# Fitting an antibody to a SnoaL-like protein

How does an antibody grip a surface that mixes acidic side chains with nonpolar patches and exposed backbone? Covering nonpolar groups pays, but charged and polar groups need new partners when they lose their water. This site, on the strands and loops of a bacterial SnoaL-like domain-containing protein, makes both demands.

Target sequence: MPINLPRPIAAYFAADRADGEAVARCFTEDAVVQDEGRTHGGRPAIAAWKADASARYAYTSEPVAMDESDGRTVVTCHLAGDFPGSPVDLRFFFRLQGDKIASLEIIP

Starting antibody Fv: VH: QVQLVESGGGVVRPGRSLRLSCAASGFTLSLYKMNWVRQAPGKGLEWVAYIYGVRIDTYYRDSVKGRFTISRDDSKNTLYLQMNSLRTEDTAVYYCARGEHRKLSRGIFEVGMDVWGLGTTVTVSS VL: DIVMTQSPLSLSVTPGEPASISCRSSQSLVYKKGYIYLDWYLQKPGHSPQLLIYLVSNRASGVPDRFSGSGSGTEYTLKISRVEAEDVGVYYCMQDYKIPLTFGQGTKLEIK

A model of the two together, with the target as the first chain:
């Protein structure tokens, strides 16, 4: 059955299917994304981060578990695609501020 | 201390079954691709199967599909290999091995098998 | 299945001299413009295999810098700049590009 995600997080995954600007609008103005040991700060950098990922990799992601840890919502996503080692689980650590995402960290 | 310890090997006749166990300590099994790799006497390494993830995805080499079942018990942090309908060509030392997921993010890559057990010996002979 | 072919299958080296082991894959291990899914393992006599090199050229933790890896496409090389007695054993390349994961047949390294 589908995971019942908080609205800002559900909006993120919906926007993730669209484009980098839609993804960036899910975040606060000064939000930070940490992915692959790199930090992407602010909406322009986040939009570029999403656009780069979409250009490099073809994958689908499906939330399969959710938990809370140290003020963050942790969503485990099942990623599947044509990449070697598919499928994999990645953990998305969201910190929310109002109806927006203040930070996102993605790790295995 | 990260450690893997296999057990359950033995000598059996063709057509019989064995269940191998691999007790893990120092890490959470479900976060890693956990493999069985075997080595026939005097031969090279042969990957057998791995198990991974919250969805519990399993993969097998073709020669063992339908006969072997990889599983894990997350409450005991233990990996298993149920081997049914054993054949003489299944004779080998069986290793459990941890597949590292370093830098798996949207970069989507893996590090090889970074932790291995000492192995347990399976002999299938009539 | 991706076939991994090593050469030589056996190598005898004078201590302090270099050694080189080749590995060829039956198809490219390169994913688009991303990573290359080729690893090297060492199995010392009487021991379990140990990871030596991952993703072609990255040394695993604790592996001396005299070990290096290179290659792309379908051809890969492991080099030992100066062989030491503790380097004896069987070296395996492995691909984790596609299921089933497959190893080369092994290269036995001995000291003269």
């Amino acid at each position: 059955m589908p995971i019942n995600l908080p609205r800002p997080i559900a909006a993120y995954f919906a926007a993730d299917r669209a484009d980098g600007e839609a993804v960036a609008r899910c975040f606060t103005e000064d939000a930070v994304v940490q992915d692959e040991g790199r930090t992407h700060g602010g909406r322009p950098a986040i939009a570029a981060w999403k656009a780069d990922a979409s250009a490099r990799y073809a994958y689908t992601s499906e939330p399969v578990a959710m938990d809370e840890s140290d003020g963050r919502t942790v969503v485990t996503c099942h990623l599947a695609g044509d990449f070697p080692g598919s499928p994999v689980d990645l953990r998305f650590f969201f910190r929310l501020q109002g109806d927006k995402i203040a930070s996102l960290e993605i790790i295995p | 201390q990260v450690q893997l310890v296999e057990s359950g090997g033995g000598v059996v006749r063709p057509g019989r079954s064995l269940r191998l166990s691999c007790a893990a300590s120092g890490f959470t099994l479900s976060l890693y691709k956990m493999n069985w790799v075997r080595q026939a006497p005097g031969k090279g390494l042969e990957w057998v199967a791995y198990i991974y993830g919250v969805r519990i995805d399993t993969y097998y080499r073709d020669s063992v599909k339908g006969r072997f079942t990889i599983s894990r018990d997350d409450s005991k942090n233990t990996l298993y290999l149920q081997m049914n309908s054993l054949r003489t060509e299944d004779t080998a030392v069986y290793y459990c091995a941890r597949g590292e997921h370093r830098k798996l993010s949207r970069g989507i890559f893996e590090v090889g098998m970074d932790v291995w057990g000492l192995g347990t010996t399976v002999t299938v002979s009539s | 299945d991706i076939v991994m072919t090593q050469s030589p299958l056996s190598l005898s080296v004078t201590p302090g001299e270099p050694a080189s082991i080749s590995c060829r894959s039956s198809q490219s291990l390169v994913y688009k413009k991303g990573y290359i899914y080729l690893d090297w393992y060492l199995q010392k006599p009487g021991h379990s295999p140990q990871l030596l090199i991952y993703l072609v050229s990255n040394r695993a933790s604790g592996v001396p810098d005299r070990f290096s890896g290179s290659g792309s496409g379908t051809e890969y090389t492991l080099k030992i700049s100066r062989v030491e007695a503790e380097d004896v054993g069987v070296y395996y390349c492995m691909q984790d590009y596609k299921i089933p994961l497959t190893f080369g047949q092994g290269t036995k390294l001995e000291i003269k």

All structures and outcomes are computed rather than measured, with each change in binding reflecting how a structure predictor rates the variant's interface.

Antibody residues carry HC (heavy chain) or LC (light chain), and unprefixed residues belong to the target. Numbering is sequential along each chain. Each round modifies the template, the best design so far.

## Round 1: HC K33Y / LC Y31L

HC Lys33 hydrogen-bonds to the Gly85 backbone, while LC Tyr31 bonds to Asp82 and lies against Tyr57, Phe83 and Pro84. Can tyrosine and leucine take over?

The variant ranks far worse and is dropped. It cannot be placed reliably on the target, so its contacts are unknown, but losing either hydrogen bond could contribute.

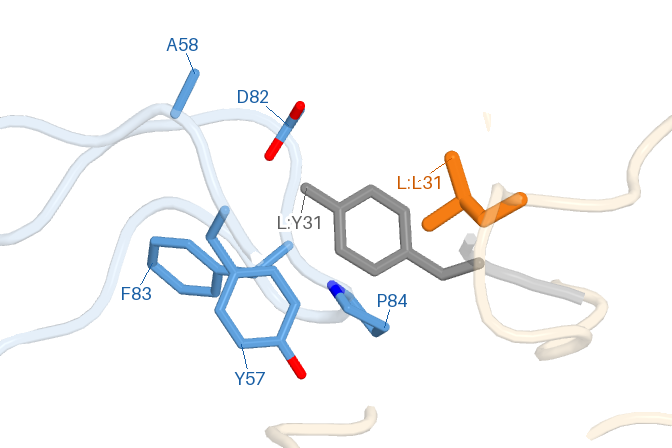
LC Y31L is shown with Tyr57, Asp82, Phe83 and Pro84 (old side chain gray, new orange, target blue). In every panel, a dashed line is a polar contact in that particular model; the text counts only contacts that most of the models share.

## Round 2: HC L31Y / HC S105A / LC D96T

HC Leu31 has no steady partner, HC Ser105 hydrogen-bonds to Asp35 and touches Glu36, and LC Asp96 grazes Pro84. What do tyrosine, alanine and threonine bring?

This combination ranks better and becomes the template. HC Tyr31 reaches Arg91, the HC Ala105 backbone bonds to Arg56, and LC Thr96 brushes Pro84 and Gly85. Aromatic rings pair well with arginine, which may help, though no substitution is tested alone.

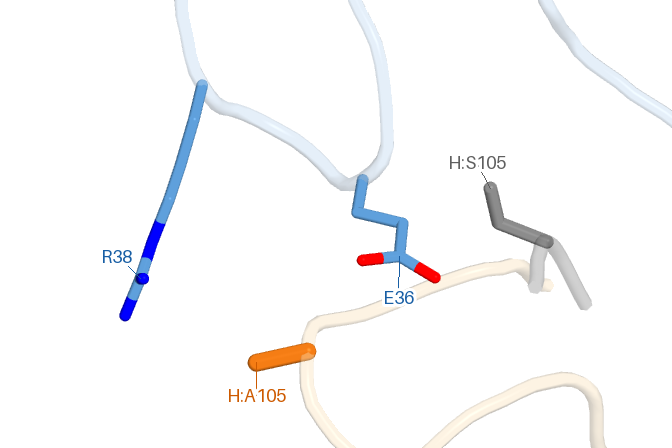
HC S105A appears beside Glu36 and Arg38, with the old binder overlaid on the new pose.

## Round 3: HC K103D / LC Y97L

In CDR-H3, HC Lys103 forms salt bridges with Asp35 and Glu36 and rests against Leu90 and Pro108. LC Tyr97 touches Pro84. How do aspartate and leucine fare?

The calculation strongly disfavors them, and the template stays. LC Leu97 still meets Pro84, but HC Asp103 puts negative charge beside Asp35 and Glu36. Repulsion is the likeliest cause.

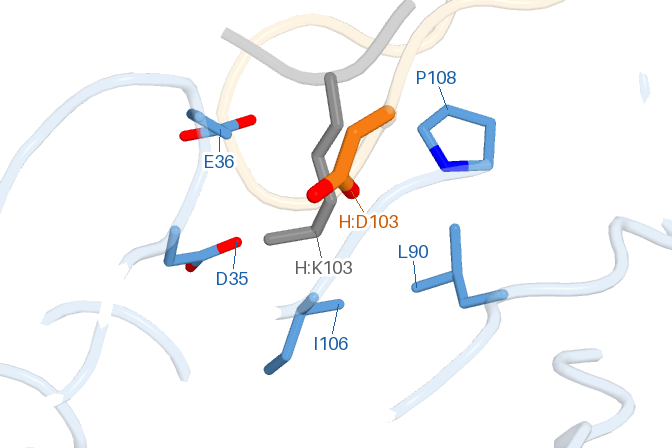
HC K103D is shown among Asp35, Glu36, Leu90 and Pro108.

## Round 4: LC Y31R / LC T96L

LC Tyr31, in CDR-L1, bonds to Asp82 and covers Phe83 and Pro84, while LC Thr96 skims the same loop. Would arginine and leucine suit it?

They score far below the template. Neither keeps a steady contact. Although arginine could in principle pair with Asp82, this largely nonpolar patch seems to prefer a ring.

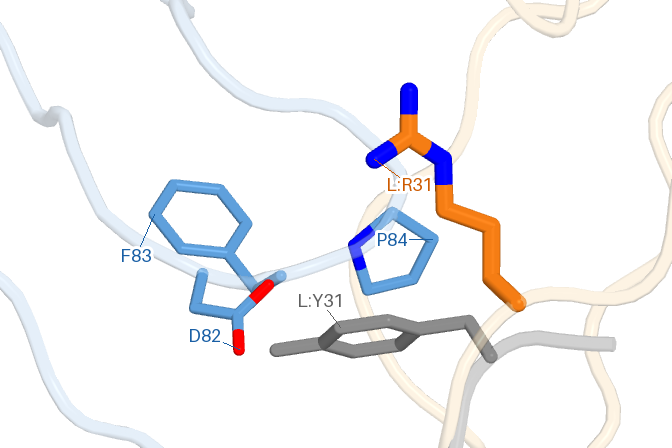
LC Y31R appears with Asp82, Phe83 and Pro84.

## Round 5: HC R55K / LC T96D / LC L101P

HC Arg55, in CDR-H2, pairs with Glu62 and lies across Val64 and His78. LC Thr96 is peripheral, and LC Leu101 has no steady contact. What follows from lysine, aspartate and proline?

The design ranks lower and is set aside. HC Lys55 keeps arginine's partners, and neither new LC residue engages the target. Elsewhere, the LC Lys32 salt bridge to Asp82 disappears, perhaps because changes in CDR-L3 disturb the neighboring loop.

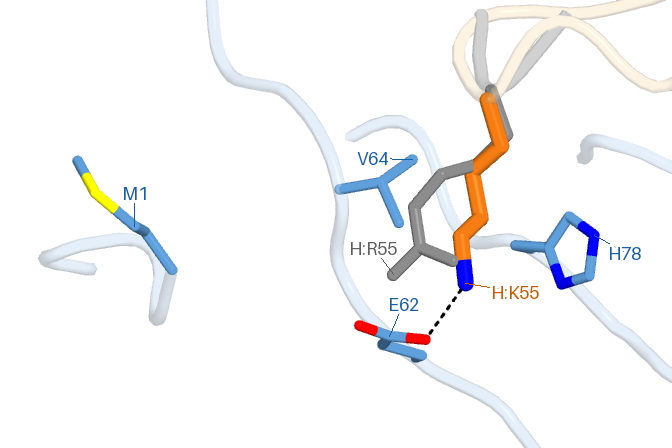
HC R55K is drawn with Glu62, Val64 and His78.

## Round 6: HC Y52V / HC L104H / LC K32R

HC Tyr52 lies along Val88 and Asp89, bonding to the latter's backbone. HC Leu104 grazes Glu36 and Gly37, and LC Lys32 pairs with Asp82. Can valine, histidine and arginine serve here?

They are predicted to bind worse, so the template stands. The pose shifts: HC His104 meets Glu36 and LC Arg32 keeps the salt bridge, but HC Val52 only brushes Pro87. Valine probably lacks the reach and hydroxyl to hold the strand.

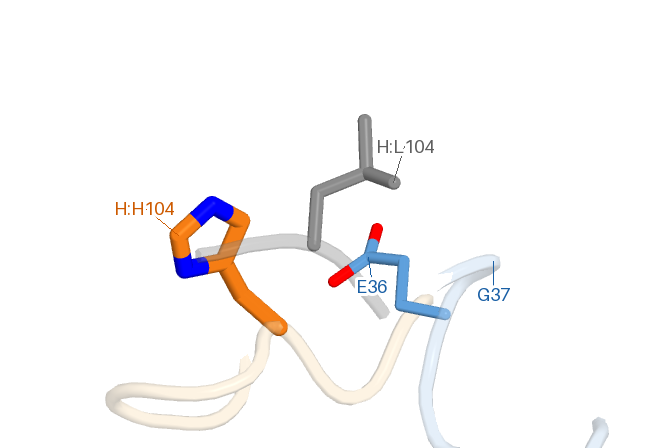
HC L104H is shown beside Glu36 and Gly37.

## Round 7: HC Y59H / LC Y37R / LC T96A

HC Tyr59 rests on Pro87 and LC Tyr37 on Pro84, which LC Thr96 also skims. What happens with histidine, arginine and alanine?

The result ranks far lower and is discarded. No dependable pose emerges to explain it. Tyrosine stacks well against proline, so losing those pairings is one possibility.

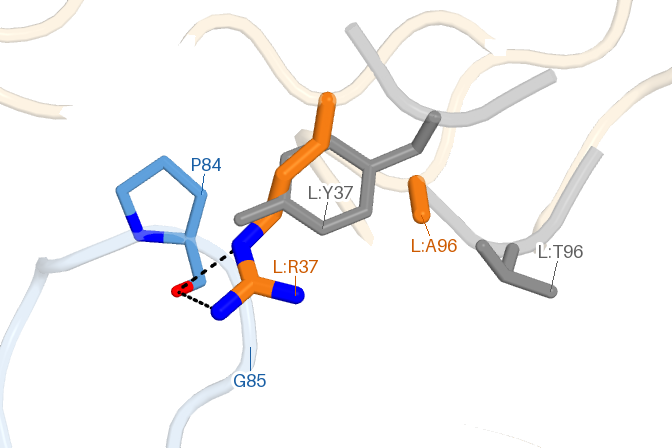
LC Y37R / LC T96A appear with Pro84 and Gly85.

## Round 8: HC G53Y / HC R55Y / HC L104K

HC Gly53 lightly touches Asp89, HC Arg55 pairs with Glu62, and HC Leu104 grazes Glu36. How does the site receive two tyrosines and a lysine?

The variant scores far below the template, and its placement is too uncertain to read. Crowding at the former glycine or loss of the Glu62 salt bridge could be responsible.

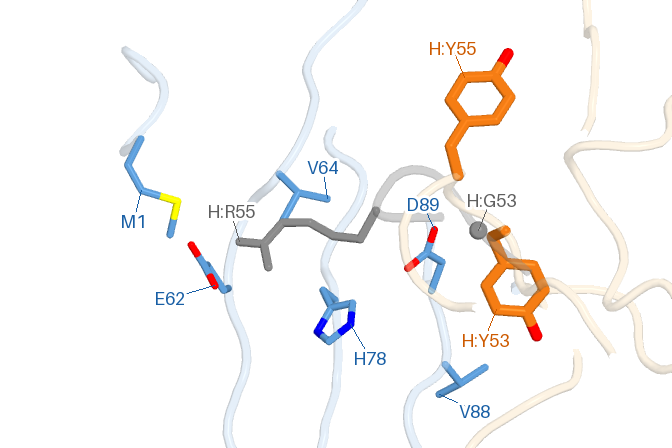
HC G53Y / HC R55Y are overlaid on the earlier pose, near Glu62, Val64, His78 and Asp89.

## Round 9: HC G112S / LC I99Q

Neither HC Gly112 in CDR-H3 nor LC Ile99 in CDR-L3 steadily touches the target. Do serine and glutamine make a difference?

The pair is favored by the calculation and carried forward. HC Ser112 stays out of contact, and LC Gln99 just reaches Ser86. Other contacts come and go, with HC Tyr52 replacing HC Tyr59 against Pro87, but none clearly explains the gain.

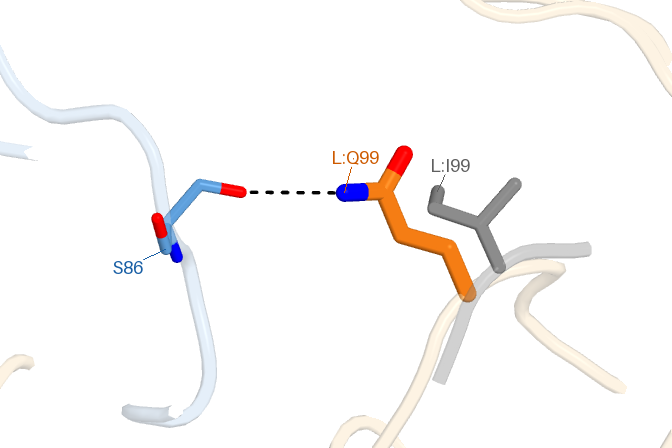
LC I99Q is drawn beside Ser86.

## Round 10: HC Y50V / LC T96S

HC Tyr50 brushes Ser86 and Pro87, as LC Thr96 does Pro84 and Gly85. What does trimming them to valine and serine do?

It ranks worse, leaving the template unchanged. HC Val50 loses contact, and LC Ser96 grazes only Pro84. Such small differences explain little, though the larger residues may brace their neighbors.

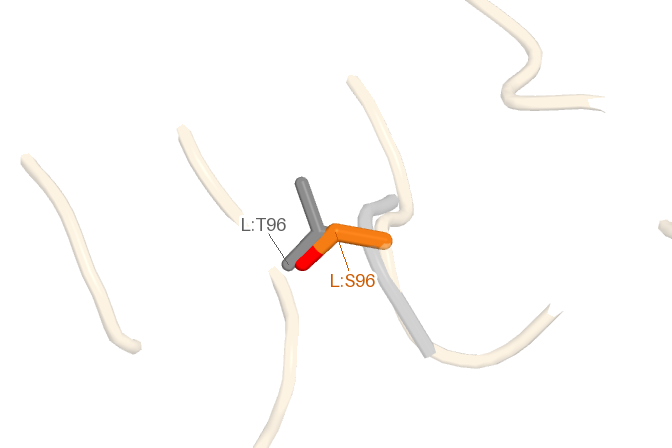
LC T96S is shown with no target residue near enough to draw.

## Round 11: HC R55S / HC R106F

HC Arg55 pairs with Glu62 and touches His78. HC Arg106 hydrogen-bonds to Glu36 and the Asp52 backbone but sits near positively charged Lys50. How do serine and phenylalanine compare?

Together they rank below the template. HC Phe106 keeps the backbone bond to Glu36 and settles against Ala55, Arg56 and Tyr59. HC Ser55 loses the salt bridge, which plausibly outweighs that packing.

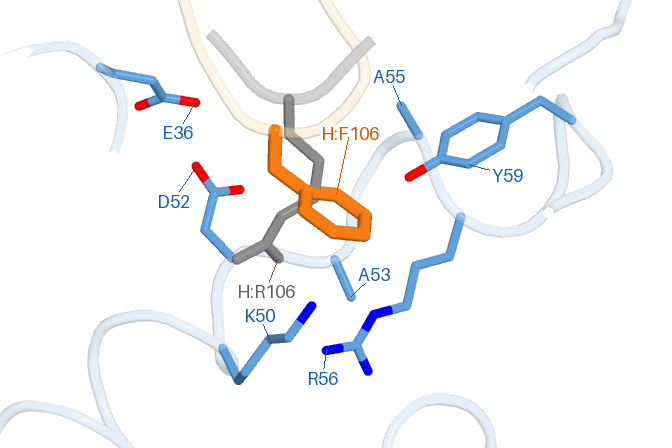
HC R106F appears among Glu36, Lys50, Ala55, Arg56 and Tyr59.

## Round 12: HC R106P / HC E110H

HC Arg106 still makes its hydrogen bonds close to Lys50, while HC Glu110 has no steady partner. What about proline and histidine?

This design scores above the template and replaces it. HC Pro106 only grazes Glu36, and HC His110 makes no steady contact. Proline may relieve repulsion from Lys50 or stiffen CDR-H3, but histidine's share cannot be separated.

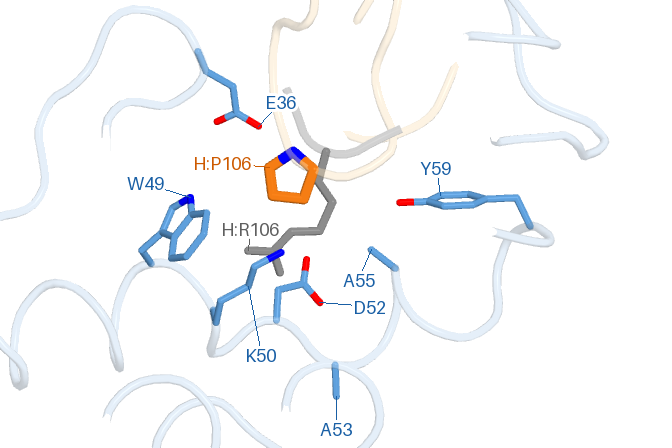
HC R106P is shown with Glu36, Lys50, Asp52 and Tyr59.

## Round 13: HC K103Y / HC G107I

HC Lys103 bridges Asp35 and Glu36, and HC Gly107 skims Tyr59 and Phe83. What comes of installing tyrosine and isoleucine?

Predicted binding is worse, and neither is kept. HC Tyr103 hydrogen-bonds to Asp35, and HC Ile107 nestles against Tyr59 and Phe83, while HC Phe109 loses Leu79. The added packing apparently cannot repay the lost salt bridges.

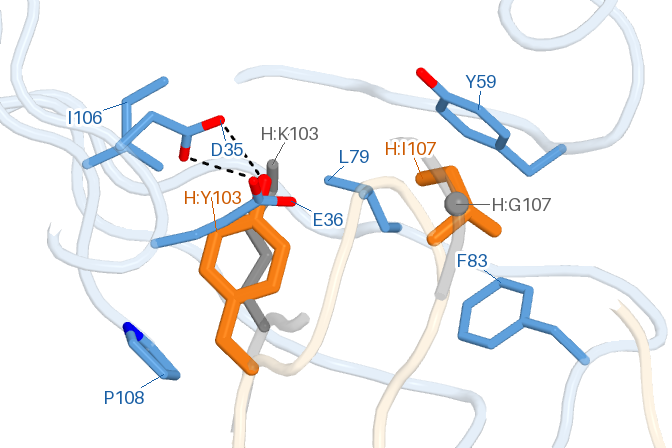
HC K103Y / HC G107I are drawn with Asp35, Glu36, Tyr59 and Phe83.

## Round 14: HC Y50G / HC Y52D

HC Tyr50 brushes Ser86 and Pro87, while HC Tyr52 spans Pro87 to Asp89 and bonds to the backbone. Can glycine and aspartate stand in?

The calculation disfavors the pair, so both tyrosines stay. HC Gly50 loses contact, and HC Asp52 scarcely reaches Pro87. As in round 6, a short side chain seems unable to hold this strand.

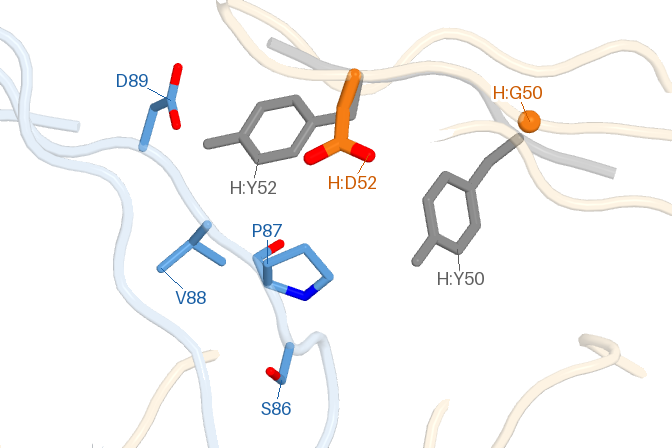
HC Y50G / HC Y52D appear beside Ser86, Pro87, Val88 and Asp89.

## Round 15: HC K33H / HC K103N

HC Lys33 bonds to the Gly85 backbone, and HC Lys103 pairs with Asp35 and Glu36. Will histidine and asparagine fill these roles?

They rank far worse than the template. HC His33 has no steady contact, while HC Asn103 bonds to Asp35 and touches Pro108 without forming salt bridges. Lysine's length and charge probably matter at one or both positions.

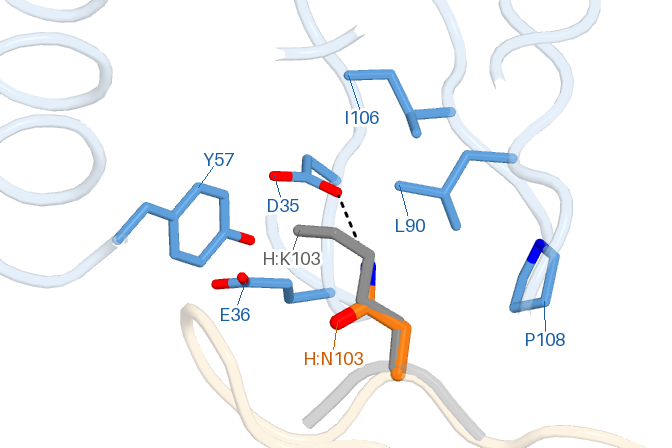
HC K103N is shown with Asp35, Glu36, Leu90 and Pro108.

## What this target wants

The best design comes from round 12 and ranks far above the start, with a confidently predicted interface. It carries HC L31Y/S105A/R106P/E110H/G112S and LC D96T/I99Q.

Final sequence: VH: QVQLVESGGGVVRPGRSLRLSCAASGFTLSYYKMNWVRQAPGKGLEWVAYIYGVRIDTYYRDSVKGRFTISRDDSKNTLYLQMNSLRTEDTAVYYCARGEHRKLAPGIFHVSMDVWGLGTTVTVSS VL: DIVMTQSPLSLSVTPGEPASISCRSSQSLVYKKGYIYLDWYLQKPGHSPQLLIYLVSNRASGVPDRFSGSGSGTEYTLKISRVEAEDVGVYYCMQTYKQPLTFGQGTKLEIK

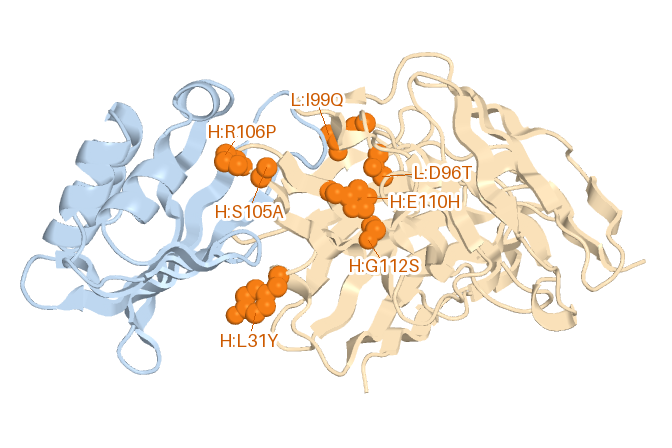
The final complex shows the target in pale blue and the binder in pale orange, with changed side chains as orange spheres.

The predictions favor long, positive side chains facing the acids: HC Lys103 at Asp35 and Glu36, and HC Arg55 at Glu62. They favor tyrosines along the proline-bearing loop and adjoining strand: LC Tyr31, LC Tyr37 and LC Tyr97 around Pro84, HC Tyr52 along Pro87 to Asp89, and HC Tyr31 at Arg91. In the final model, HC Lys33 and HC His101 hydrogen-bond to that loop's backbone, while HC Phe109 covers Leu79, Phe83, Val88 and Leu90.

They disfavor designs that remove or reverse those charges, or trade the contacting tyrosines for smaller or charged residues. Because substitutions come in groups, these assignments remain inferences. The predicted gains come from preserving this core and varying its surroundings, including a positive charge that sits near Lys50.